Researcher: The target is a Schlafen AlbA-2 domain-containing protein from Algoriphagus, possibly just one domain of it. The binder is a nanobody, numbered sequentially along its chain.

Target: MYSEKIIQEFVNKLIKEKEGKCLDFKQKITSKSKIAKTISALANTEGGYLVIGISDQKKIIGIDPDEEAFMIESANEEYCTPKASIYMEEVKFLDKVESENPVLIEKTILLVKIEKSILEKIYCKQPNGELKAFHRVNDKTLAY

Starting nanobody: EVQLVESGGGLVQAGGSLRLSCVASGIKSSAILTAWYRQPPGNERDWVATIFASLKFYADSVKGRFTVSRDNAKNTLYLQMNSLEPEDTATYYCWDFSNSIWGQGTLVTVSS

The two are predicted to dock like this:
Amino acid sequence: MYSEKIIQEFVNKLIKEKEGKCLDFKQKITSKSKIAKTISALANTEGGYLVIGISDQKKIIGIDPDEEAFMIESANEEYCTPKASIYMEEVKFLDKVESENPVLIEKTILLVKIEKSILEKIYCKQPNGELKAFHRVNDKTLAY
Amino acid sequence: EVQLVESGGGLVQAGGSLRLSCVASGIKSSAILTAWYRQPPGNERDWVATIFASLKFYADSVKGRFTVSRDNAKNTLYLQMNSLEPEDTATYYCWDFSNSIWGQGTLVTVSS
């Protein structure tokens, strides 16, 4: 009861935040190779966070946390070298769907912490076998 | 098991400052989302501040006066409270979303 209100307050504030060097929103992970570039970029810049389950329009879509966590873990394992240091936490809450008759729908988002890599850059395997490192410039992931 | 212990509360004159601490004990390596709440006497628990990594969110009533921070090495969450007002009188709690637990609270009394 208290936890639901607390989580709803957090999510309401979070969706008002802009993406940047240290924060990225994703609706869903659709490509391990693409998210690996984001992992590399966050780790190589200042560290940061991914929020999975929120659209570009800041709509709370929700996700299956086990599926998205598996995608993140697999992307790091299969595409990043060395592997980034990653932690994940799921957040389950009631989302208020505004309409003539507002309703509460239970949704889950995934918070992903990516630690700054101090000792060496995190590289991503490319389809052609090359290794490329990425960095954040504002809200964008770019190759070095 | 994870336990949260708040400290640093006390009696302070209006305009003063206090620094609250919340120490997490037990094994916890993924404290991604943590928060401060307060419960004024005879009232419900109100949100004060949330920290998500380096991102910090504040209730409008404390913006500019309170600062939340975290020291991962000490597994400690901090709330720096400046320019305290009598309306800030409350029991302050920390909250850990991962384990869905509260601390025991630390009382802050701001006298006029």

How does it sit?

Modeller: Every structure and outcome here is computed, and none is measured. The nanobody spans a helix and neighbouring strands. Its Tyr37, Phe97, Leu33 and Phe57 cover the target's helical Ile6, Ile7, Phe10 and Lys13. Its Ile32 lies on the strands, around Tyr49, Tyr87 and Leu111, while its Phe52 bridges both surfaces. Its Ser98 hydrogen-bonds to the target's Glu89.

Researcher: Would you expect Ala53Met, in CDR2, to loosen the nanobody's hold?

Modeller: No, the predicted hold is about the same. Methionine keeps alanine's contact with the target's Tyr49 and also reaches Lys113. There seems to be room but little reward, so alanine stays.

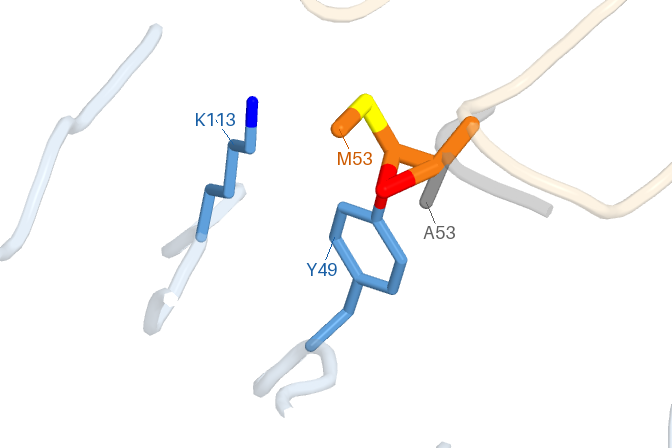
Ala53Met beside the target's Tyr49 and Lys113, with the old side chain gray, the new one orange and target residues blue. Here and below, any dashes link polar atoms that lie close in one sampled model; the text follows the consensus of the predictions, so the two can differ.

Researcher: How should Leu55Arg, also in CDR2, rank against the current lead?

Modeller: Far below it in predicted binding. Leucine has no steady target contact, yet with arginine no reliable pose emerges. A positive charge may sit badly near the target's Leu14 and Lys18, but the contacts cannot confirm that.

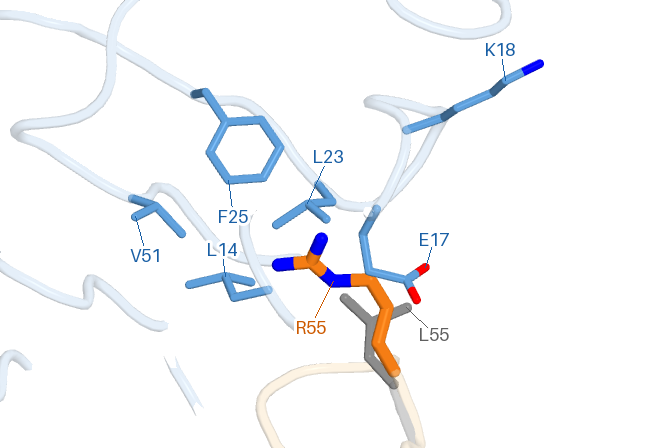
Leu55Arg laid onto the earlier pose, near the target's Leu14, Glu17, Lys18 and Leu23.

Researcher: Is Thr50Tyr, in the same loop, a help, a hindrance or neither?

Modeller: Neither, as modelled. Threonine makes no lasting contact, whereas tyrosine lies against the target's Glu9, Phe10 and Lys13 and hydrogen-bonds to Glu9. The added contacts bring no clear advantage, so threonine stays.

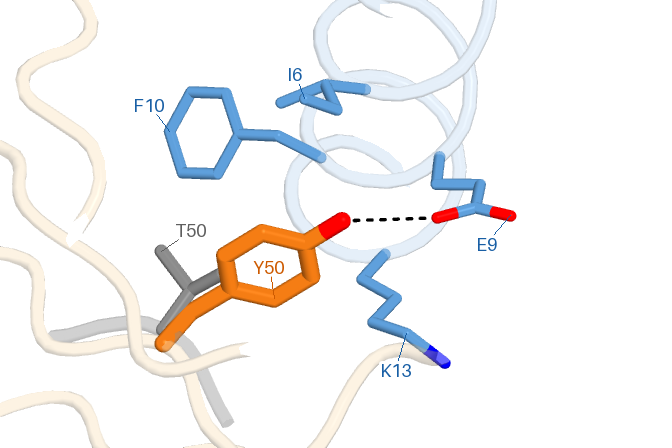
Thr50Tyr beside the target's Ile6, Glu9, Phe10 and Lys13.

Researcher: Would Leu33Met, Leu55Asn and Phe57Pro together loosen the hold?

Modeller: Yes, the predicted hold is far weaker, with no dependable pose. The nanobody's Leu33 and Phe57 both cover the target's Phe10 in the current lead. Proline removes an aromatic ring and constrains the backbone, making it a suspect, though the three mutations cannot be separated.

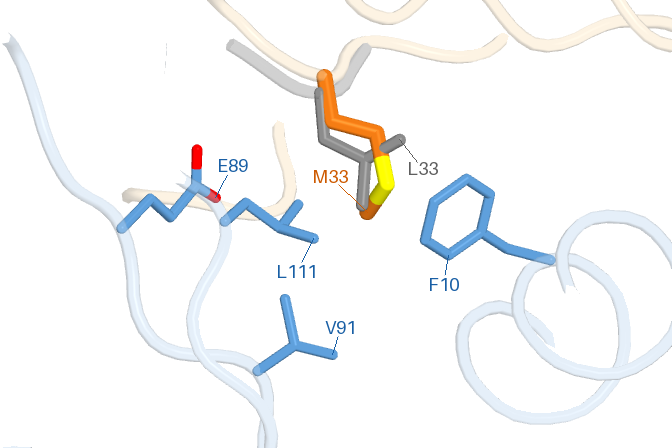
Leu33Met laid onto the earlier pose, near the target's Phe10, Glu89, Val91 and Leu111.

Researcher: Where does Phe97Asn, in CDR3, rank?

Modeller: Far above the current lead in predicted binding, and it takes over. Phenylalanine rests on the target's Ile7, while asparagine hydrogen-bonds to Glu89 and the backbone of Glu90. A small amide probably suits the polar groups along this strand. The nanobody's Ile32 also gains a backbone hydrogen bond to Glu89, and its Trp47 meets the target's Glu9 and Phe10.

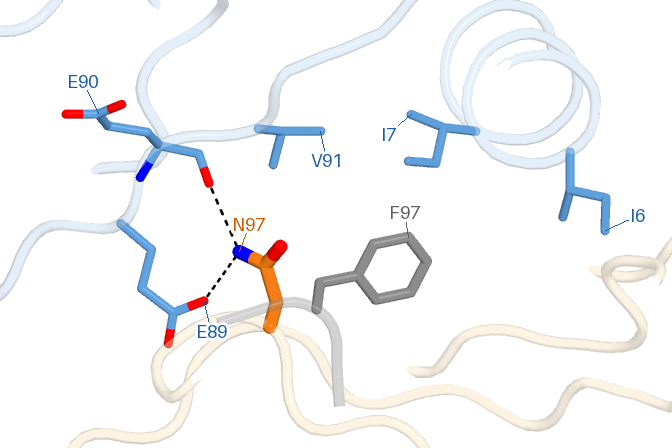
Phe97Asn beside the target's Ile7, Glu89 and Glu90.

Researcher: What is your verdict on Ile32Arg, in CDR1?

Modeller: A predicted help, so it joins Asn97 in the current lead. Isoleucine sits among the target's Tyr49, Met88, Glu89, Leu111 and Lys113, but arginine only grazes Tyr87 and Glu89. The pose shifts, bringing the nanobody's Ser29 and Ala31 onto Tyr87. The benefit may lie in that rearrangement, since arginine's own contacts don't explain it.

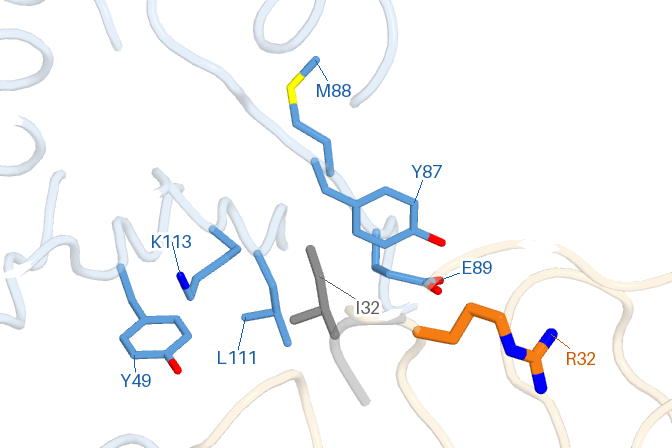
Ile32Arg among the target's Tyr49, Tyr87, Glu89, Leu111 and Lys113.

Researcher: Would you expect Ser98His, in CDR3, to weaken the grip?

Modeller: No, the computed grip hardly changes. Serine hydrogen-bonds to the target's Tyr87 and Glu89, while histidine has just a backbone bond to Glu89. The serine hydroxyl looks dispensable, but the swap isn't kept.

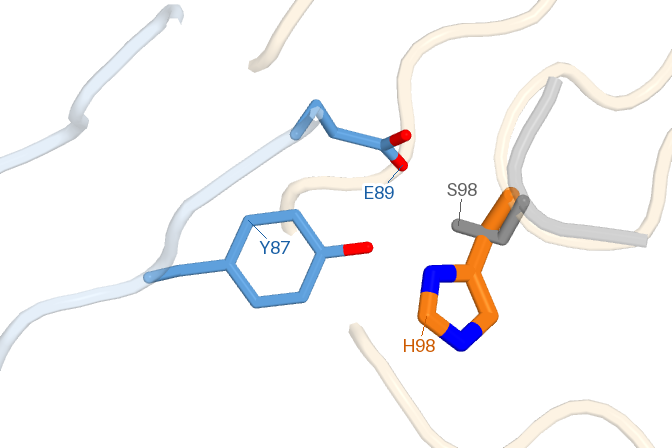
Ser98His beside the target's Tyr87 and Glu89.

Researcher: How does a mutant with Arg32Trp, Ser54Gly and Asn97Leu rank?

Modeller: Far below the current lead in predicted binding. Tryptophan covers the target's Tyr49, Glu89, Leu111 and Lys113, and leucine touches Ile7. But the pose shifts, and hydrogen bonds vanish: the nanobody's Ser54 to Tyr49, its Leu33 backbone to Glu89, and both from Asn97. Greasy contact apparently cannot replace them, though no one mutation can be blamed.

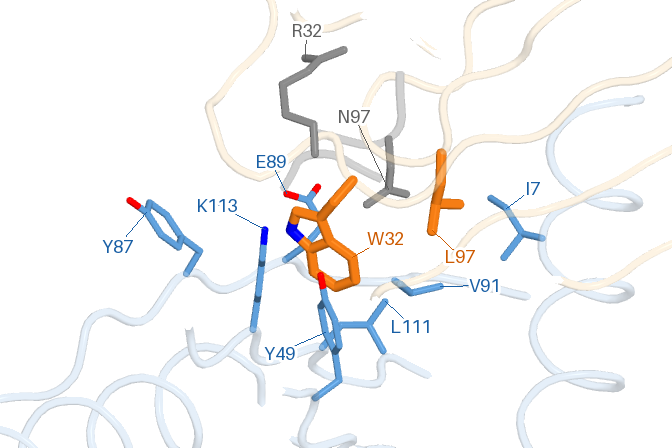
Arg32Trp and Asn97Leu, with target residues including Ile7, Tyr49, Glu89 and Leu111.

Researcher: Does Phe57His, in CDR2, help or hinder?

Modeller: It is predicted to hinder. Both rings touch the target's Phe10, Lys13, Leu14 and Glu17, and histidine even adds a hydrogen bond to Glu17. The patch around Phe10 and Leu14 probably prefers the larger, less polar ring.

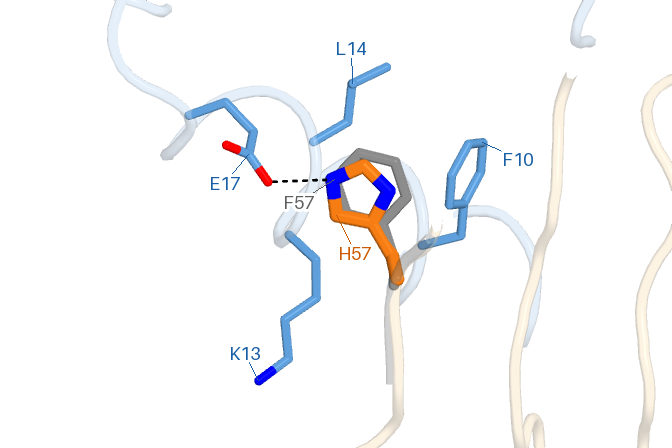
Phe57His against the target's Phe10, Lys13, Leu14 and Glu17.

Researcher: Would Arg32Lys, Leu33Pro and Ser54Tyr loosen the hold?

Modeller: Yes, greatly, in a prediction that finds no convincing pose. In the current lead, Leu33 touches the target's Phe10 and Leu111 and bonds to Glu89 through its backbone. Proline has no backbone NH to donate, which could matter, as could a bulky tyrosine replacing the serine that bonds to the target's Tyr49.

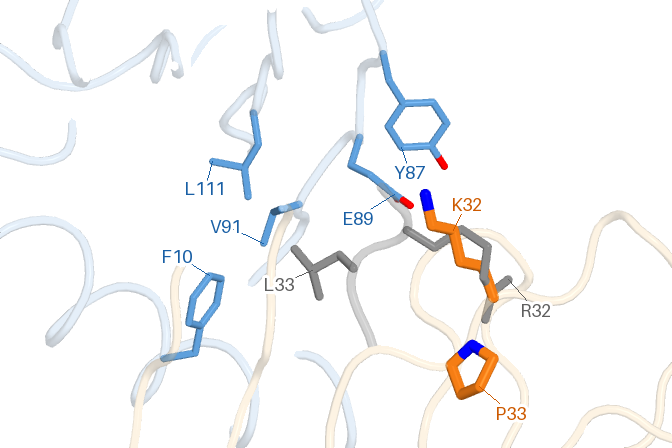
Leu33Pro and Arg32Lys laid onto the earlier pose, near the target's Phe10, Tyr87, Glu89 and Leu111.

Researcher: Where would you place Ser29Leu with Arg32Leu and Ala53Gly?

Modeller: Level with the current lead in modelled binding, so it isn't kept. The nanobody's Leu32 nestles into the strands far more than arginine does. However, its Leu29 leaves the target's Tyr87, Gly53 only brushes Tyr49, and Leu33 loses its backbone bond to Glu89. Gains and losses may cancel.

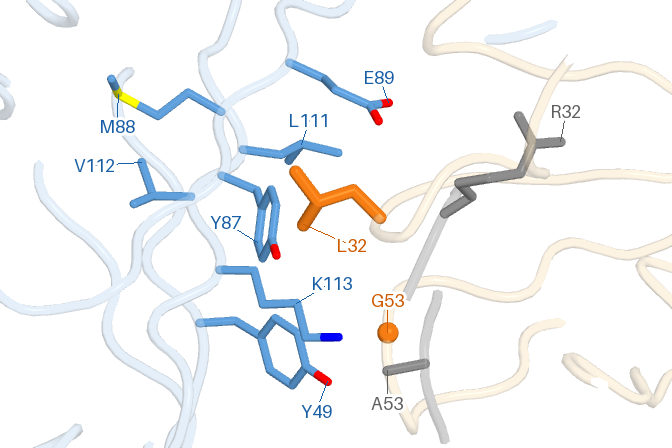
Arg32Leu and Ala53Gly, with the old binder laid onto the new pose, near the target's Tyr49, Tyr87, Glu89 and Lys113.

Researcher: And your verdict on Ala53Gly alone?

Modeller: Neither help nor hindrance is predicted. Without the methyl group, contact with the target's Tyr49 and Lys113 becomes faint. As with methionine, size here seems to matter little, and alanine stays.

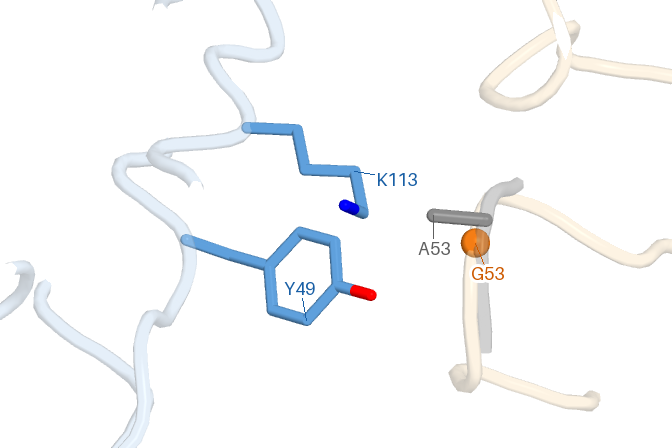
Ala53Gly beside the target's Tyr49 and Lys113.

Researcher: Would Tyr58His, in CDR2, loosen the hold?

Modeller: No, the expected hold is much the same. Either ring merely skims the target's Lys13, so there is probably little to gain or lose. Tyrosine stays.

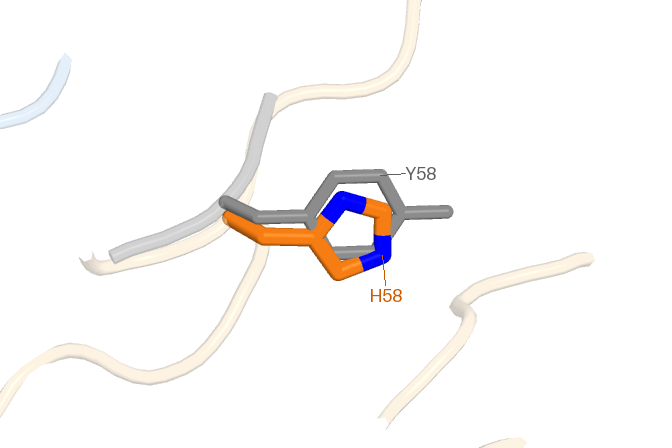
Tyr58His, with no target residue close enough to be drawn.

Researcher: How do Ala31Thr, Thr50Glu and Phe52Tyr rank together?

Modeller: Far below the current lead, with no trustworthy pose predicted. The nanobody's Ala31 lies on the target's Tyr87 and Lys113, Thr50 on Phe10, and Phe52 among Tyr49, Leu111 and their neighbours. All three replacements add polarity, and burying it may be costly, but their shares are unknown.

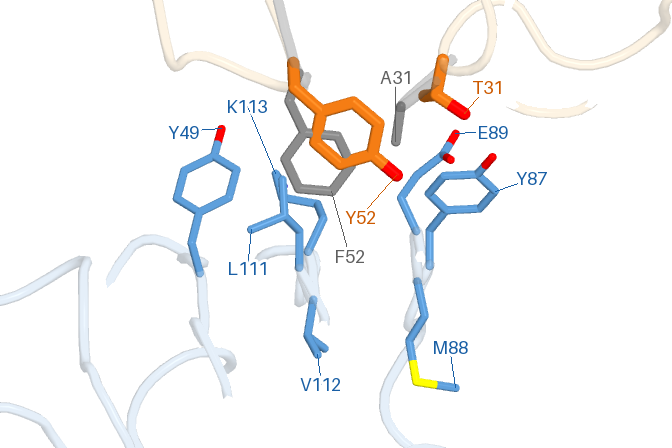
Phe52Tyr and Ala31Thr laid onto the earlier pose, near the target's Tyr49, Tyr87, Leu111 and Lys113.

Researcher: Are Ser29Met, Ala31Trp and Ser54Ile a help or a hindrance?

Modeller: A large predicted hindrance. Methionine gives up serine's contact with the target's Tyr87. Tryptophan still touches Tyr87 and Lys113, and isoleucine keeps the backbone bond to Tyr49. Elsewhere, the nanobody's Arg45 loses the target's Tyr2. The added bulk may disturb the seating, though these contacts hardly explain so large a drop.

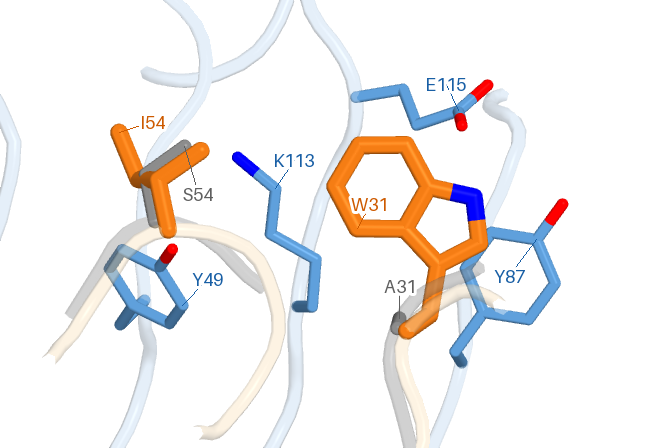
Ala31Trp and Ser54Ile near the target's Tyr49, Tyr87, Lys113 and Glu115.

Researcher: Would you expect Thr50Ile to loosen the hold?

Modeller: Yes, it loosens in the prediction. Isoleucine keeps threonine's contact with the target's Phe10 and adds Ile6, but the nanobody's Trp47 slips off Phe10. Tyrosine is tolerated in the starting design, so size alone is an unlikely cause. Losing the hydroxyl or displacing Trp47 may matter more.

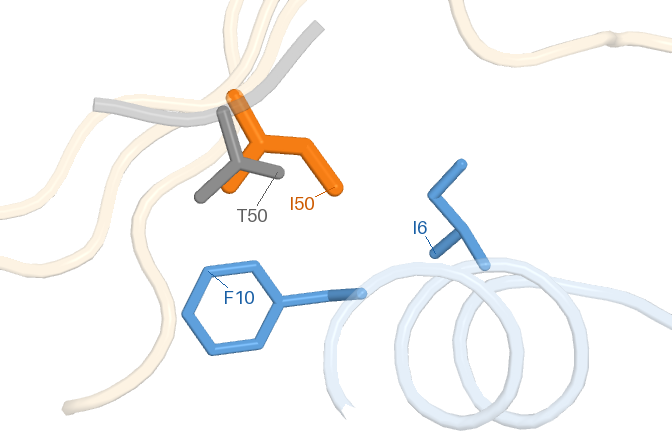
Thr50Ile beside the target's Ile6 and Phe10.

Researcher: How does Ser29Leu with Ala31Ser and Arg32Leu compare?

Modeller: It falls below the current lead in predicted binding. The nanobody's Leu32 again fills in against the strands, while Leu29 leaves the target's Tyr87 and Leu33 loses its bond to Glu89. Serine at 31 also loses alanine's hold on Tyr87. That could contribute, but the earlier, level mutant with these leucines also differs by having Gly53.

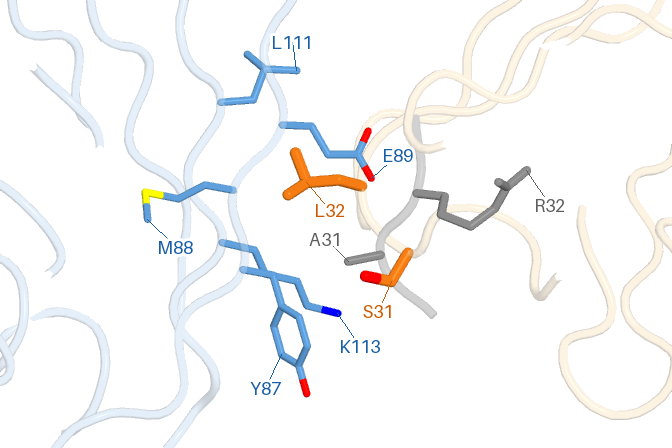
Ala31Ser and Arg32Leu near the target's Tyr87, Glu89, Leu111 and Lys113.

Researcher: What is your verdict on Ser29Leu, Ala31Ile and Ala53Gly?

Modeller: A predicted help, and this becomes the current lead. Isoleucine keeps the target's Tyr87 but releases Lys113, leucine has no steady contact, and glycine only grazes Tyr49 and Lys113. Isoleucine may cover the Tyr87 ring better than alanine, but the contacts show no clear gain, and the nanobody's Asp96 now sits near the like-charged Glu89. Ala53Gly alone is neutral, so the credit stays with the combination.

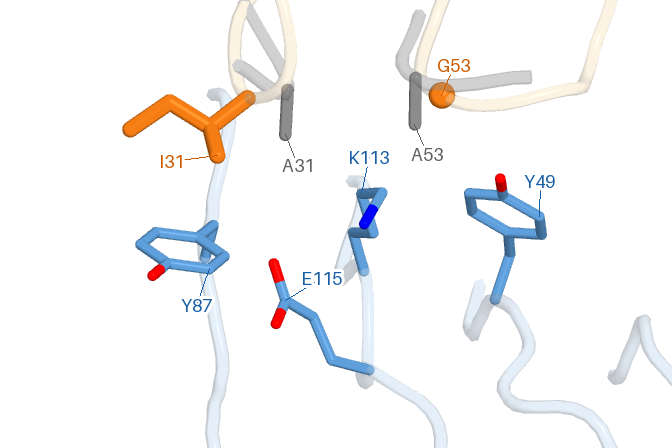
Ala31Ile and Ala53Gly near the target's Tyr49, Tyr87, Lys113 and Glu115.

Researcher: Which design is best overall?

Modeller: That one, carrying Ser29Leu, Ala31Ile, Ile32Arg, Ala53Gly and Phe97Asn. Its predicted binding is far better than the start's, and its modelled interface is confident.

Final nanobody: EVQLVESGGGLVQAGGSLRLSCVASGIKLSIRLTAWYRQPPGNERDWVATIFGSLKFYADSVKGRFTVSRDNAKNTLYLQMNSLEPEDTATYYCWDNSNSIWGQGTLVTVSS

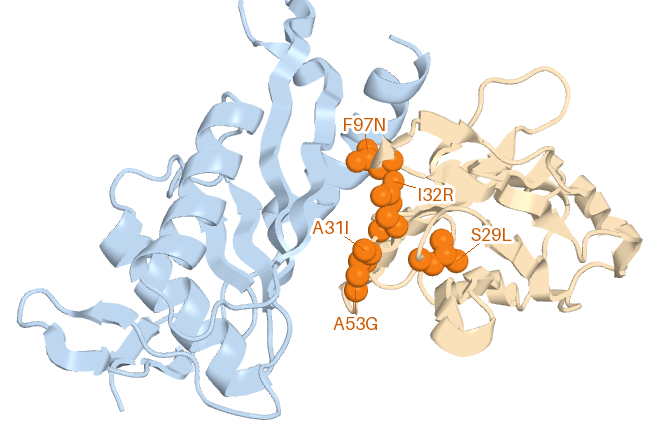
The whole final complex, with the target pale blue, the nanobody pale orange and side chains that differ from the start as orange spheres.

Researcher: So what does this target want from a binder?

Modeller: The predictions favor polar partners for the strand at the target's Glu89 and Glu90: above all the nanobody's Asn97, alongside Ser98 and the Leu33 backbone. They favor nonpolar cover for the helix around the target's Phe10, from Phe57, Leu33 and Trp47. The best design also sets Phe52 against the target's Tyr49 and Leu111 and Ile31 against Tyr87, with framework salt bridges from Glu44 to the target's Lys5 and Asp60 to its Lys13.

On the nanobody, arginine beats isoleucine at 32 despite touching less, and positions 53, 58 and 98 tolerate the changes tried. The predictions argue against Arg55, His57, Ile50 and a return to phenylalanine at 97. More tentatively, since they come only in combinations, avoid prolines at 33 and 57 and bulky residues at 54. Extra contacts alone are a poor guide to predicted binding here.